The starting design was a nanobody modelled against a Rieske domain-containing protein from Gammaproteobacteria, with its CDR3 lying along strands of the target. All structures here were computed, and each outcome reflects a predicted interface score rather than a measured affinity.

Target sequence: MPLDRSEEAVDSECAGQWQRLCSIDELVPDAGVTAWCRGEQIALFLLPAGSELSIYALANGDPFSGANVIGRGIVGDIAAQPVVASPLYKQHFRLADGRCIESPEIALRTWPVRLRDGWVEIDMHS

Starting nanobody: QVQLVESGGGVVQPGRSLRLSCAASGFTSDIDYDGWYRQAPGKQRELVASIAIGPGTTNYADSVKGRFTISRDNSKNTMYLQMNSLKPEDTAVYYCATQENRSGYGVIYWGQGTQVTVSS

Predicted structure:
């Protein structure tokens, strides 16, 4: 059975490249916005907190339902950790590492994300 | 505790210069990118100038090219914005921002802002 090689940097020329996804102005505070990069559907979250602004990138596919809905989930926090609740079955995923609260053996893939010159960029080789 | 302390704002006549400073402290992890943003009343916050800390590469908004210069003193964790030939259109609150990468997400820190007013 061939393995899906999209998460692994099997091609050395793709290592460490940051991909420009969208302007920061396209993100909605405390909500998800969906983007596409290199065949991946990515849910982006922008969380302002005082003088800090955090940006998260997670897979948009919900592993429990099979639907691409994570970016439409409700943002909240559990035990002072930011989470997103999937709209369908309401499992909660930590934004920082993708780990499901209800089933800790399951996690969404996450990517490093940054702001550069007003643009949101993602590192697909993490 | 991360802190960004801005200084250098004020009221000046058109054609004059100001120099903004942003002193950063309290970082325990790598920062690699600094920028100045501005926000005029009723407008969205916009990038003015940025500097990548390692290579020193700079970028400028078209409206300020040739007039503004960003620079950084890495030994003091301080960045500067030299603003020459100021115009009334440059009136805004200016914010410094710095960025720290964390595993799986990014964090941006903002200063409280310093007012620049260009009027006669």
């Amino acid at each position: 059975m061939p393995l899906d090689r999209s998460e692994e940097a099997v091609d050395s020329e793709c290592a460490g490249q940051w991909q420009r996804l969208c302007s920061i102005d396209e993100l909605v505070p405390d909500a998800g916005v969906t983007a596409w990069c290199r065949g991946e559907q990515i849910a982006l979250f922008l969380l302002p907190a005082g003088s800090e602004l955090s940006i998260y990138a997670l897979a948009n596919g919900d592993p429990f339902s099979g639907a691409n809905v994570i970016g439409r989930g409700i943002v909240g926090d559990i035990a002072a950790q930011p989470v997103v609740a999937s709209p369908l079955y309401k499992q909660h995923f930590r934004l920082a590492d993708g780990r499901c609260i209800e089933s800790p053996e399951i996690a969404l893939r996450t990517w490093p994300v940054r702001l550069r010159d007003g643009w949101v960029e993602i590192d697909m080789h993490s | 505790q991360v802190q960004l302390v801005e200084s250098g704002g004020g009221v000046v006549q058109p054609g004059r210069s100001l120099r903004l400073s942003c002193a950063a402290s309290g970082f325990t992890s790598d920062i690699d990118y600094d920028g100045w943003y501005r926000q005029a009343p009723g407008k969205q916050r916009e990038l003015v100038a940025s500097i990548a800390i390692g290579p020193g590469t700079t970028n400028y908004a078209d409206s300020v090219k040739g007039r503004f210069t960003i620079s950084r003193d890495n030994s003091k964790n301080t960045m500067y914005l030299q603003m020459n030939s100021l115009k009334p259109e440059d009136t805004a609150v200016y914010y410094c921002a710095t960025q720290e990468n964390r595993s799986g997400y990014g964090v941006i820190y903002w200063g409280q802002g310093t007012q620049v007013t260009v009027s006669s």

Residues are numbered sequentially along each chain, without an antibody scheme. Backbone hydrogen bonds joined binder G106 to target I55 and V113, binder I108 to target L53, and framework W110 to target S51. Among the CDR3 side chains, Q99 rested on target R114 and L115, Y105 on Y56 and A96, I108 on L53 and L115, and Y109 on E52. In a more polar patch, D32 of CDR1 formed a salt bridge with target R116, while binder Y33, L47, S50 and N59 gathered around target D117.

The CDR3 mutation G104S was predicted to boost binding, and this variant became the current lead. The glycine had only brushed the target, and the serine likewise lay loosely beside target A96, W111 and P112. These contacts did not explain the gain, although serine may have made the loop less flexible.

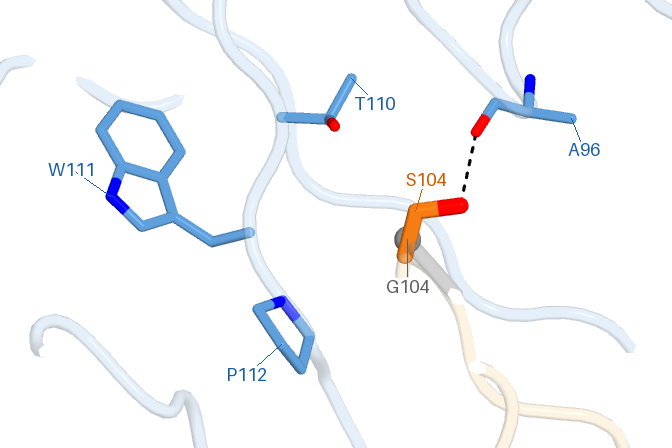
G104S near target A96, T110, W111 and P112, with the old side chain in gray, the new one in orange and target residues in blue. These views use one predicted model apiece and draw its polar contacts as dashes; the text follows the consensus of the predictions, so the two can differ.

With Y105W in CDR3, predicted affinity was far lower than for the current lead. The tyrosine had packed against target Y56 and A96, whereas the tryptophan variant could not be placed with confidence. The larger ring system may have fitted that surface poorly.

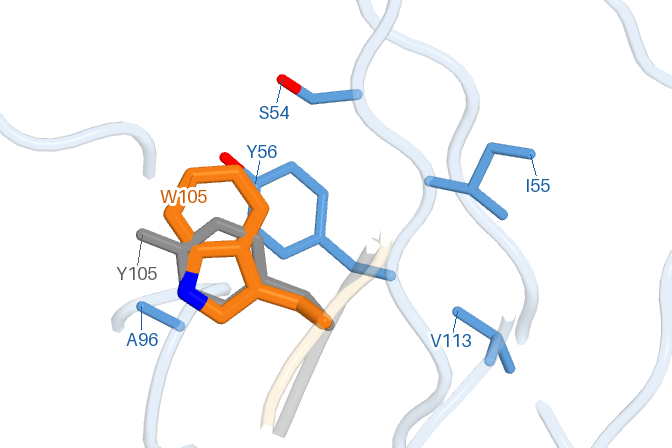
Y105W with target S54, I55, Y56, A96 and V113.

R102D, a charge reversal in CDR3, was far inferior by the score. The arginine had made no consistent contact with the target, yet the variant had no reliable pose. No lost contact accounted for this, so an effect on loop shape or charge was only a possibility.

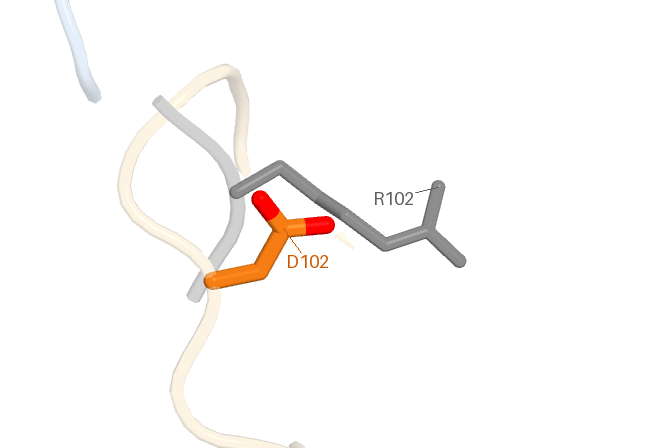
R102D, with no target residue near enough to be drawn.

Y105M was predicted to diminish binding sharply. A flexible methionine replaced the ring that lay against target Y56 and A96, and the binder's placement became uncertain. Together with the tryptophan result, this suggested that the site favored the particular shape of tyrosine over hydrophobic character alone.

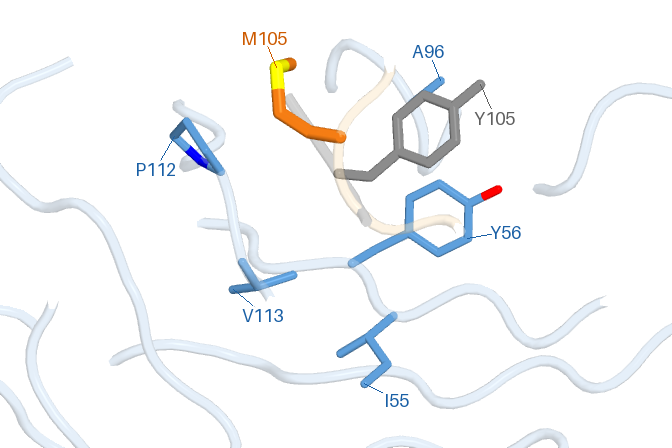
Y105M with target I55, Y56, A96, P112 and V113.

The CDR3 variant I108L was far superior by the score and became the current lead, with G104S retained. Leucine preserved the backbone hydrogen bond with target L53 and the packing against target L115, but no longer packed against L53. Since it added no contact, the gain may have come from moving the side-chain branch away from the backbone, easing the fit in this hydrophobic spot.

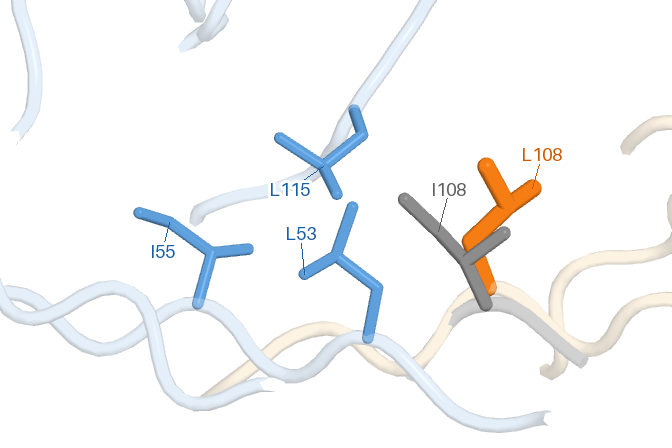
I108L with target L53, I55 and L115.

For D32G in CDR1, predicted affinity was much lower. In the current lead, the aspartate held target R116 through both a salt bridge and a backbone hydrogen bond. The variant adopted a different pose, with glycine merely grazing target D117 and G118, which suggested that the charge pair helped to orient the nanobody.

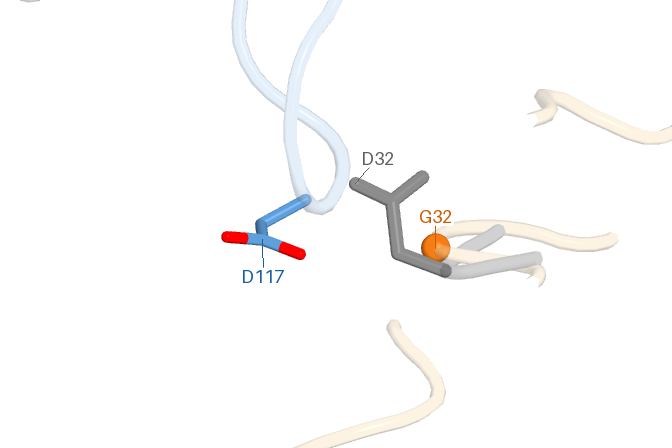
D32G with target D117, the earlier binder laid onto the variant's pose.

S103G in CDR3 gave a higher predicted affinity and joined G104S and I108L in the current lead. Both serine and glycine made only glancing contact with target P112, leaving the improvement unexplained by contacts. Glycine permits backbone angles that other residues disfavor, which might have relaxed the loop.

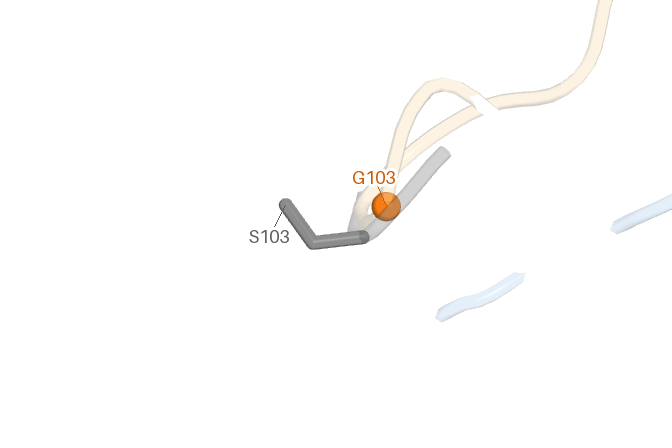
S103G, with no target residue near enough to be drawn.

Y33A in CDR1 was predicted to diminish binding greatly. The tyrosine had lain against target R116 and D117 and hydrogen-bonded to both the backbone and side chain of D117. Alanine retained only the packing with R116, and the salt bridge from neighboring binder D32 was also lost. A new contact between binder V107 and target E52 evidently did not compensate.

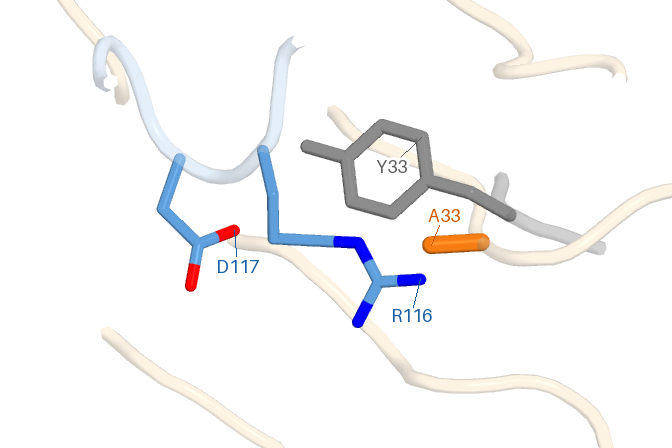
Y33A with target R116 and D117.

By the score, the CDR3 variant G106I was far inferior to the current lead. Isoleucine packed against target I55, V113, R114 and L115, and kept the glycine's backbone bond with I55 but not that with V113. Binder L108 shifted its packing from target L115 to L53, and binder V107 met target E52. In CDR1, D32 lost its backbone bond to target R116 and Y33 its packing against target D117. The added bulk seemed to gain contacts at the expense of the close backbone fit.

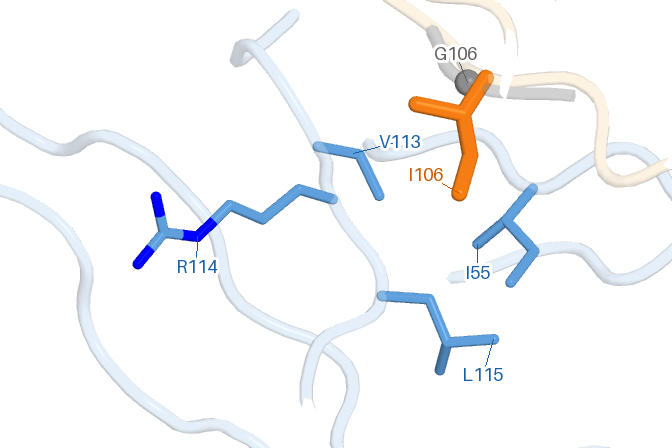
G106I with target I55, V113, R114 and L115.

D32A made predicted affinity far lower. Alanine lacked the carboxylate that had paired with target R116, and no dependable pose emerged. The earlier glycine result was therefore unlikely to reflect added flexibility alone.

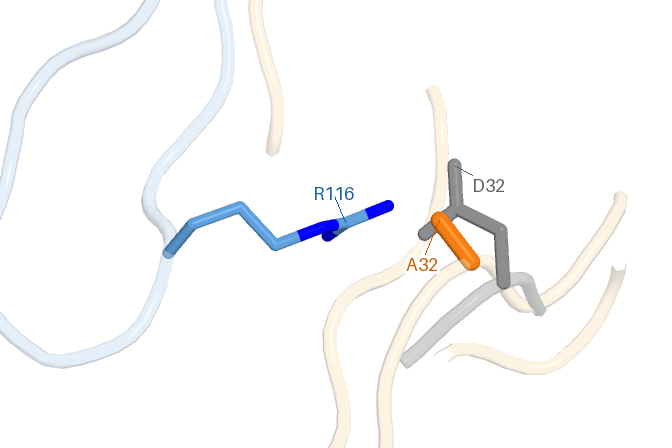
D32A with target R116, the variant laid onto the earlier design's pose.

G103D was predicted to diminish binding substantially. Like glycine, the aspartate scarcely reached target P112, but binder Q99 lost its packing against target R114 and L115, and binder D32 its backbone bond to target R116. Binder V107 gained contact with target E52. The order of glycine, then serine, then aspartate was consistent with an indirect effect on loop conformation.

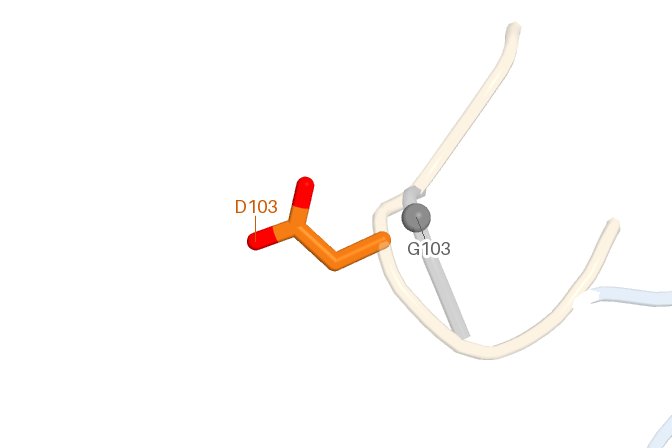
G103D, with no target residue near enough to be drawn.

The G106F variant proved far inferior by the score. The backbone bonds with target I55 and V113 gave way to another pose, in which phenylalanine paired its backbone with target V75 and lay against I74 through D77, V83, A85 and H92. As with isoleucine, the original site appeared to have little room for a bulky side chain, and extensive packing did not make a better design.

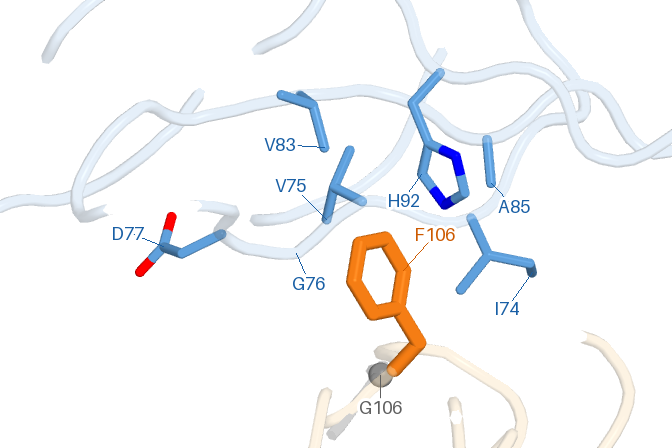
G106F with target I74, V75, G76, D77, V83, A85 and H92, the earlier binder laid onto the variant's pose.

With S104V, predicted affinity was much lower. In the current lead, the serine hydrogen-bonded to the backbone of target A96, a bond not seen when it was first introduced. Valine, which has no hydroxyl, only skimmed A96 and target T110 through V113. Binder D32 also lost its backbone bond to target R116, while binder Q99 gained a hydrogen bond to that arginine. A small polar side chain thus seemed to suit this position.

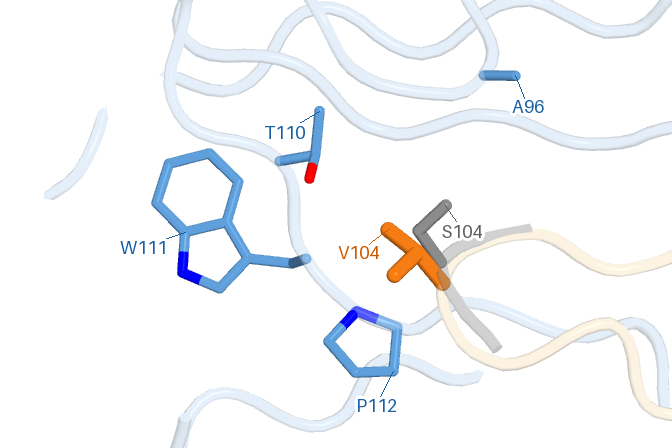
S104V with target A96, T110, W111 and P112.

V107Y in CDR3 was predicted to diminish binding severely. The valine had touched target E52, L53 and S54 only lightly, yet the tyrosine variant could not be positioned reliably. Those light contacts offered little explanation, though a large ring might have disturbed the backbone pairing made by the binder residues on either side.

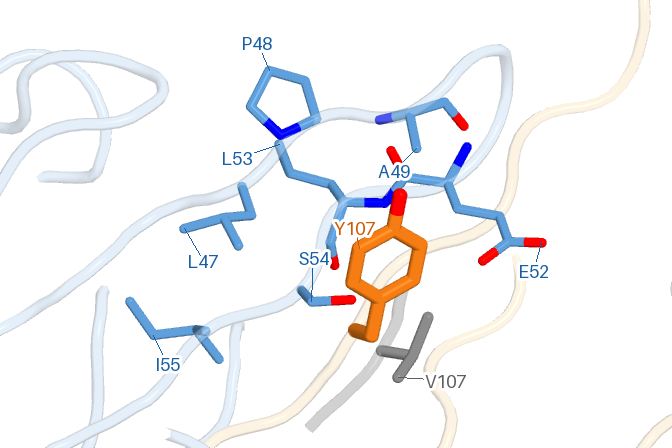
V107Y with target L47, P48, A49 and E52 through I55, the variant laid onto the earlier design's pose.

L108Y was far inferior to the current lead by the score. Tyrosine kept the backbone bond with target L53 and the packing against target L115, and added a hydrogen bond to the L115 backbone. However, binder Q99 no longer packed against L115, suggesting that the larger side chain crowded a surface the two binder residues shared.

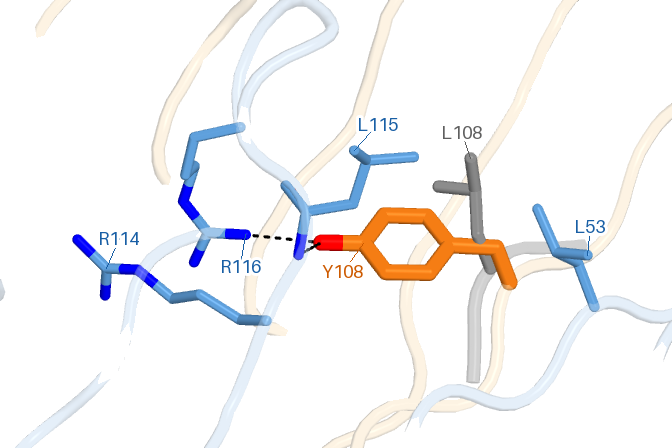
L108Y with target L53, R114, L115 and R116.

For D32S, predicted affinity was again far lower. Serine could offer a hydrogen bond but no charge to match target R116, and the pose was left uncertain. The glycine, alanine and serine results all pointed to a need for the salt bridge.

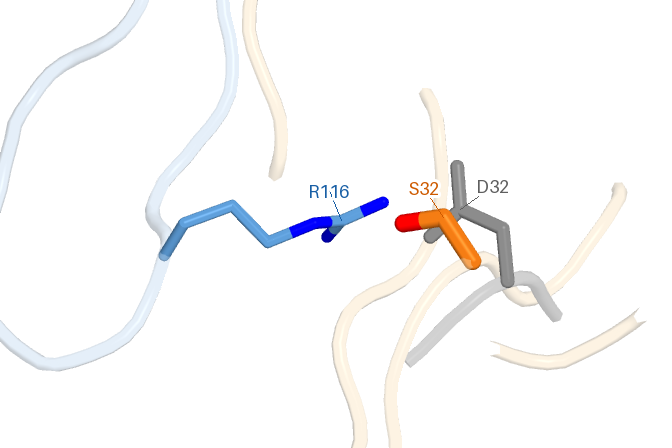
D32S with target R116, the variant laid onto the earlier design's pose.

L108T was predicted to diminish binding greatly. Leucine had paired its backbone with target L53 and rested on target L115, whereas the threonine variant had no trustworthy placement. Threonine is shorter and more polar and, like isoleucine, branches next to the backbone, so it probably suited this hydrophobic spot poorly.

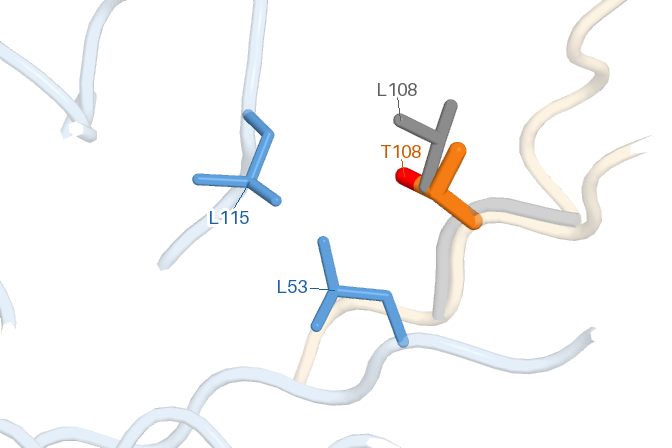
L108T with target L53 and L115.

The best design overall carried S103G, G104S and I108L. It was far superior to the start by the score, and its interface was predicted with confidence.

Final nanobody: QVQLVESGGGVVQPGRSLRLSCAASGFTSDIDYDGWYRQAPGKQRELVASIAIGPGTTNYADSVKGRFTISRDNSKNTMYLQMNSLKPEDTAVYYCATQENRGSYGVLYWGQGTQVTVSS

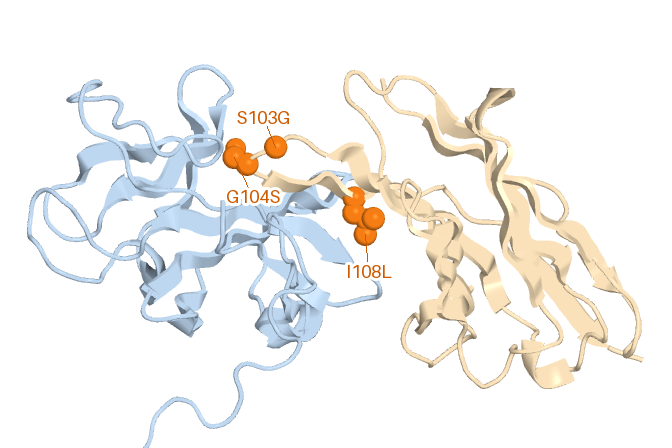
The whole final complex, with the target in pale blue, the binder in pale orange and side chains that differ from the start as orange spheres.

Taken together, the predictions favored a binder that laid its backbone closely along the target, with G106 bonded to target I55 and V113, L108 to target L53, and W110 to target S51. This arrangement did best with glycine at binder position 106, tyrosine at 105 against target Y56 and A96, and leucine at 108 sharing target L115 with binder Q99. Just before this stretch, glycine was preferred at 103, as was serine at 104, within reach of the backbone of target A96. At target R116 and D117, the predictions favored the negative charge of binder D32 and the ring and hydroxyl of Y33. Binder L47, S50 and N59 also met D117, and Y109 met target E52, but these positions, like Q99 and W110, were not varied.

The changes to avoid, by the same predictions, were removal of the charge at binder position 32 or the ring at 33, bulky side chains at 106, tyrosine at 107, tryptophan or methionine at 105, tyrosine or threonine at 108, and valine at 104. Aspartate was also disfavored at 102 and 103, even though those positions hardly touched the target.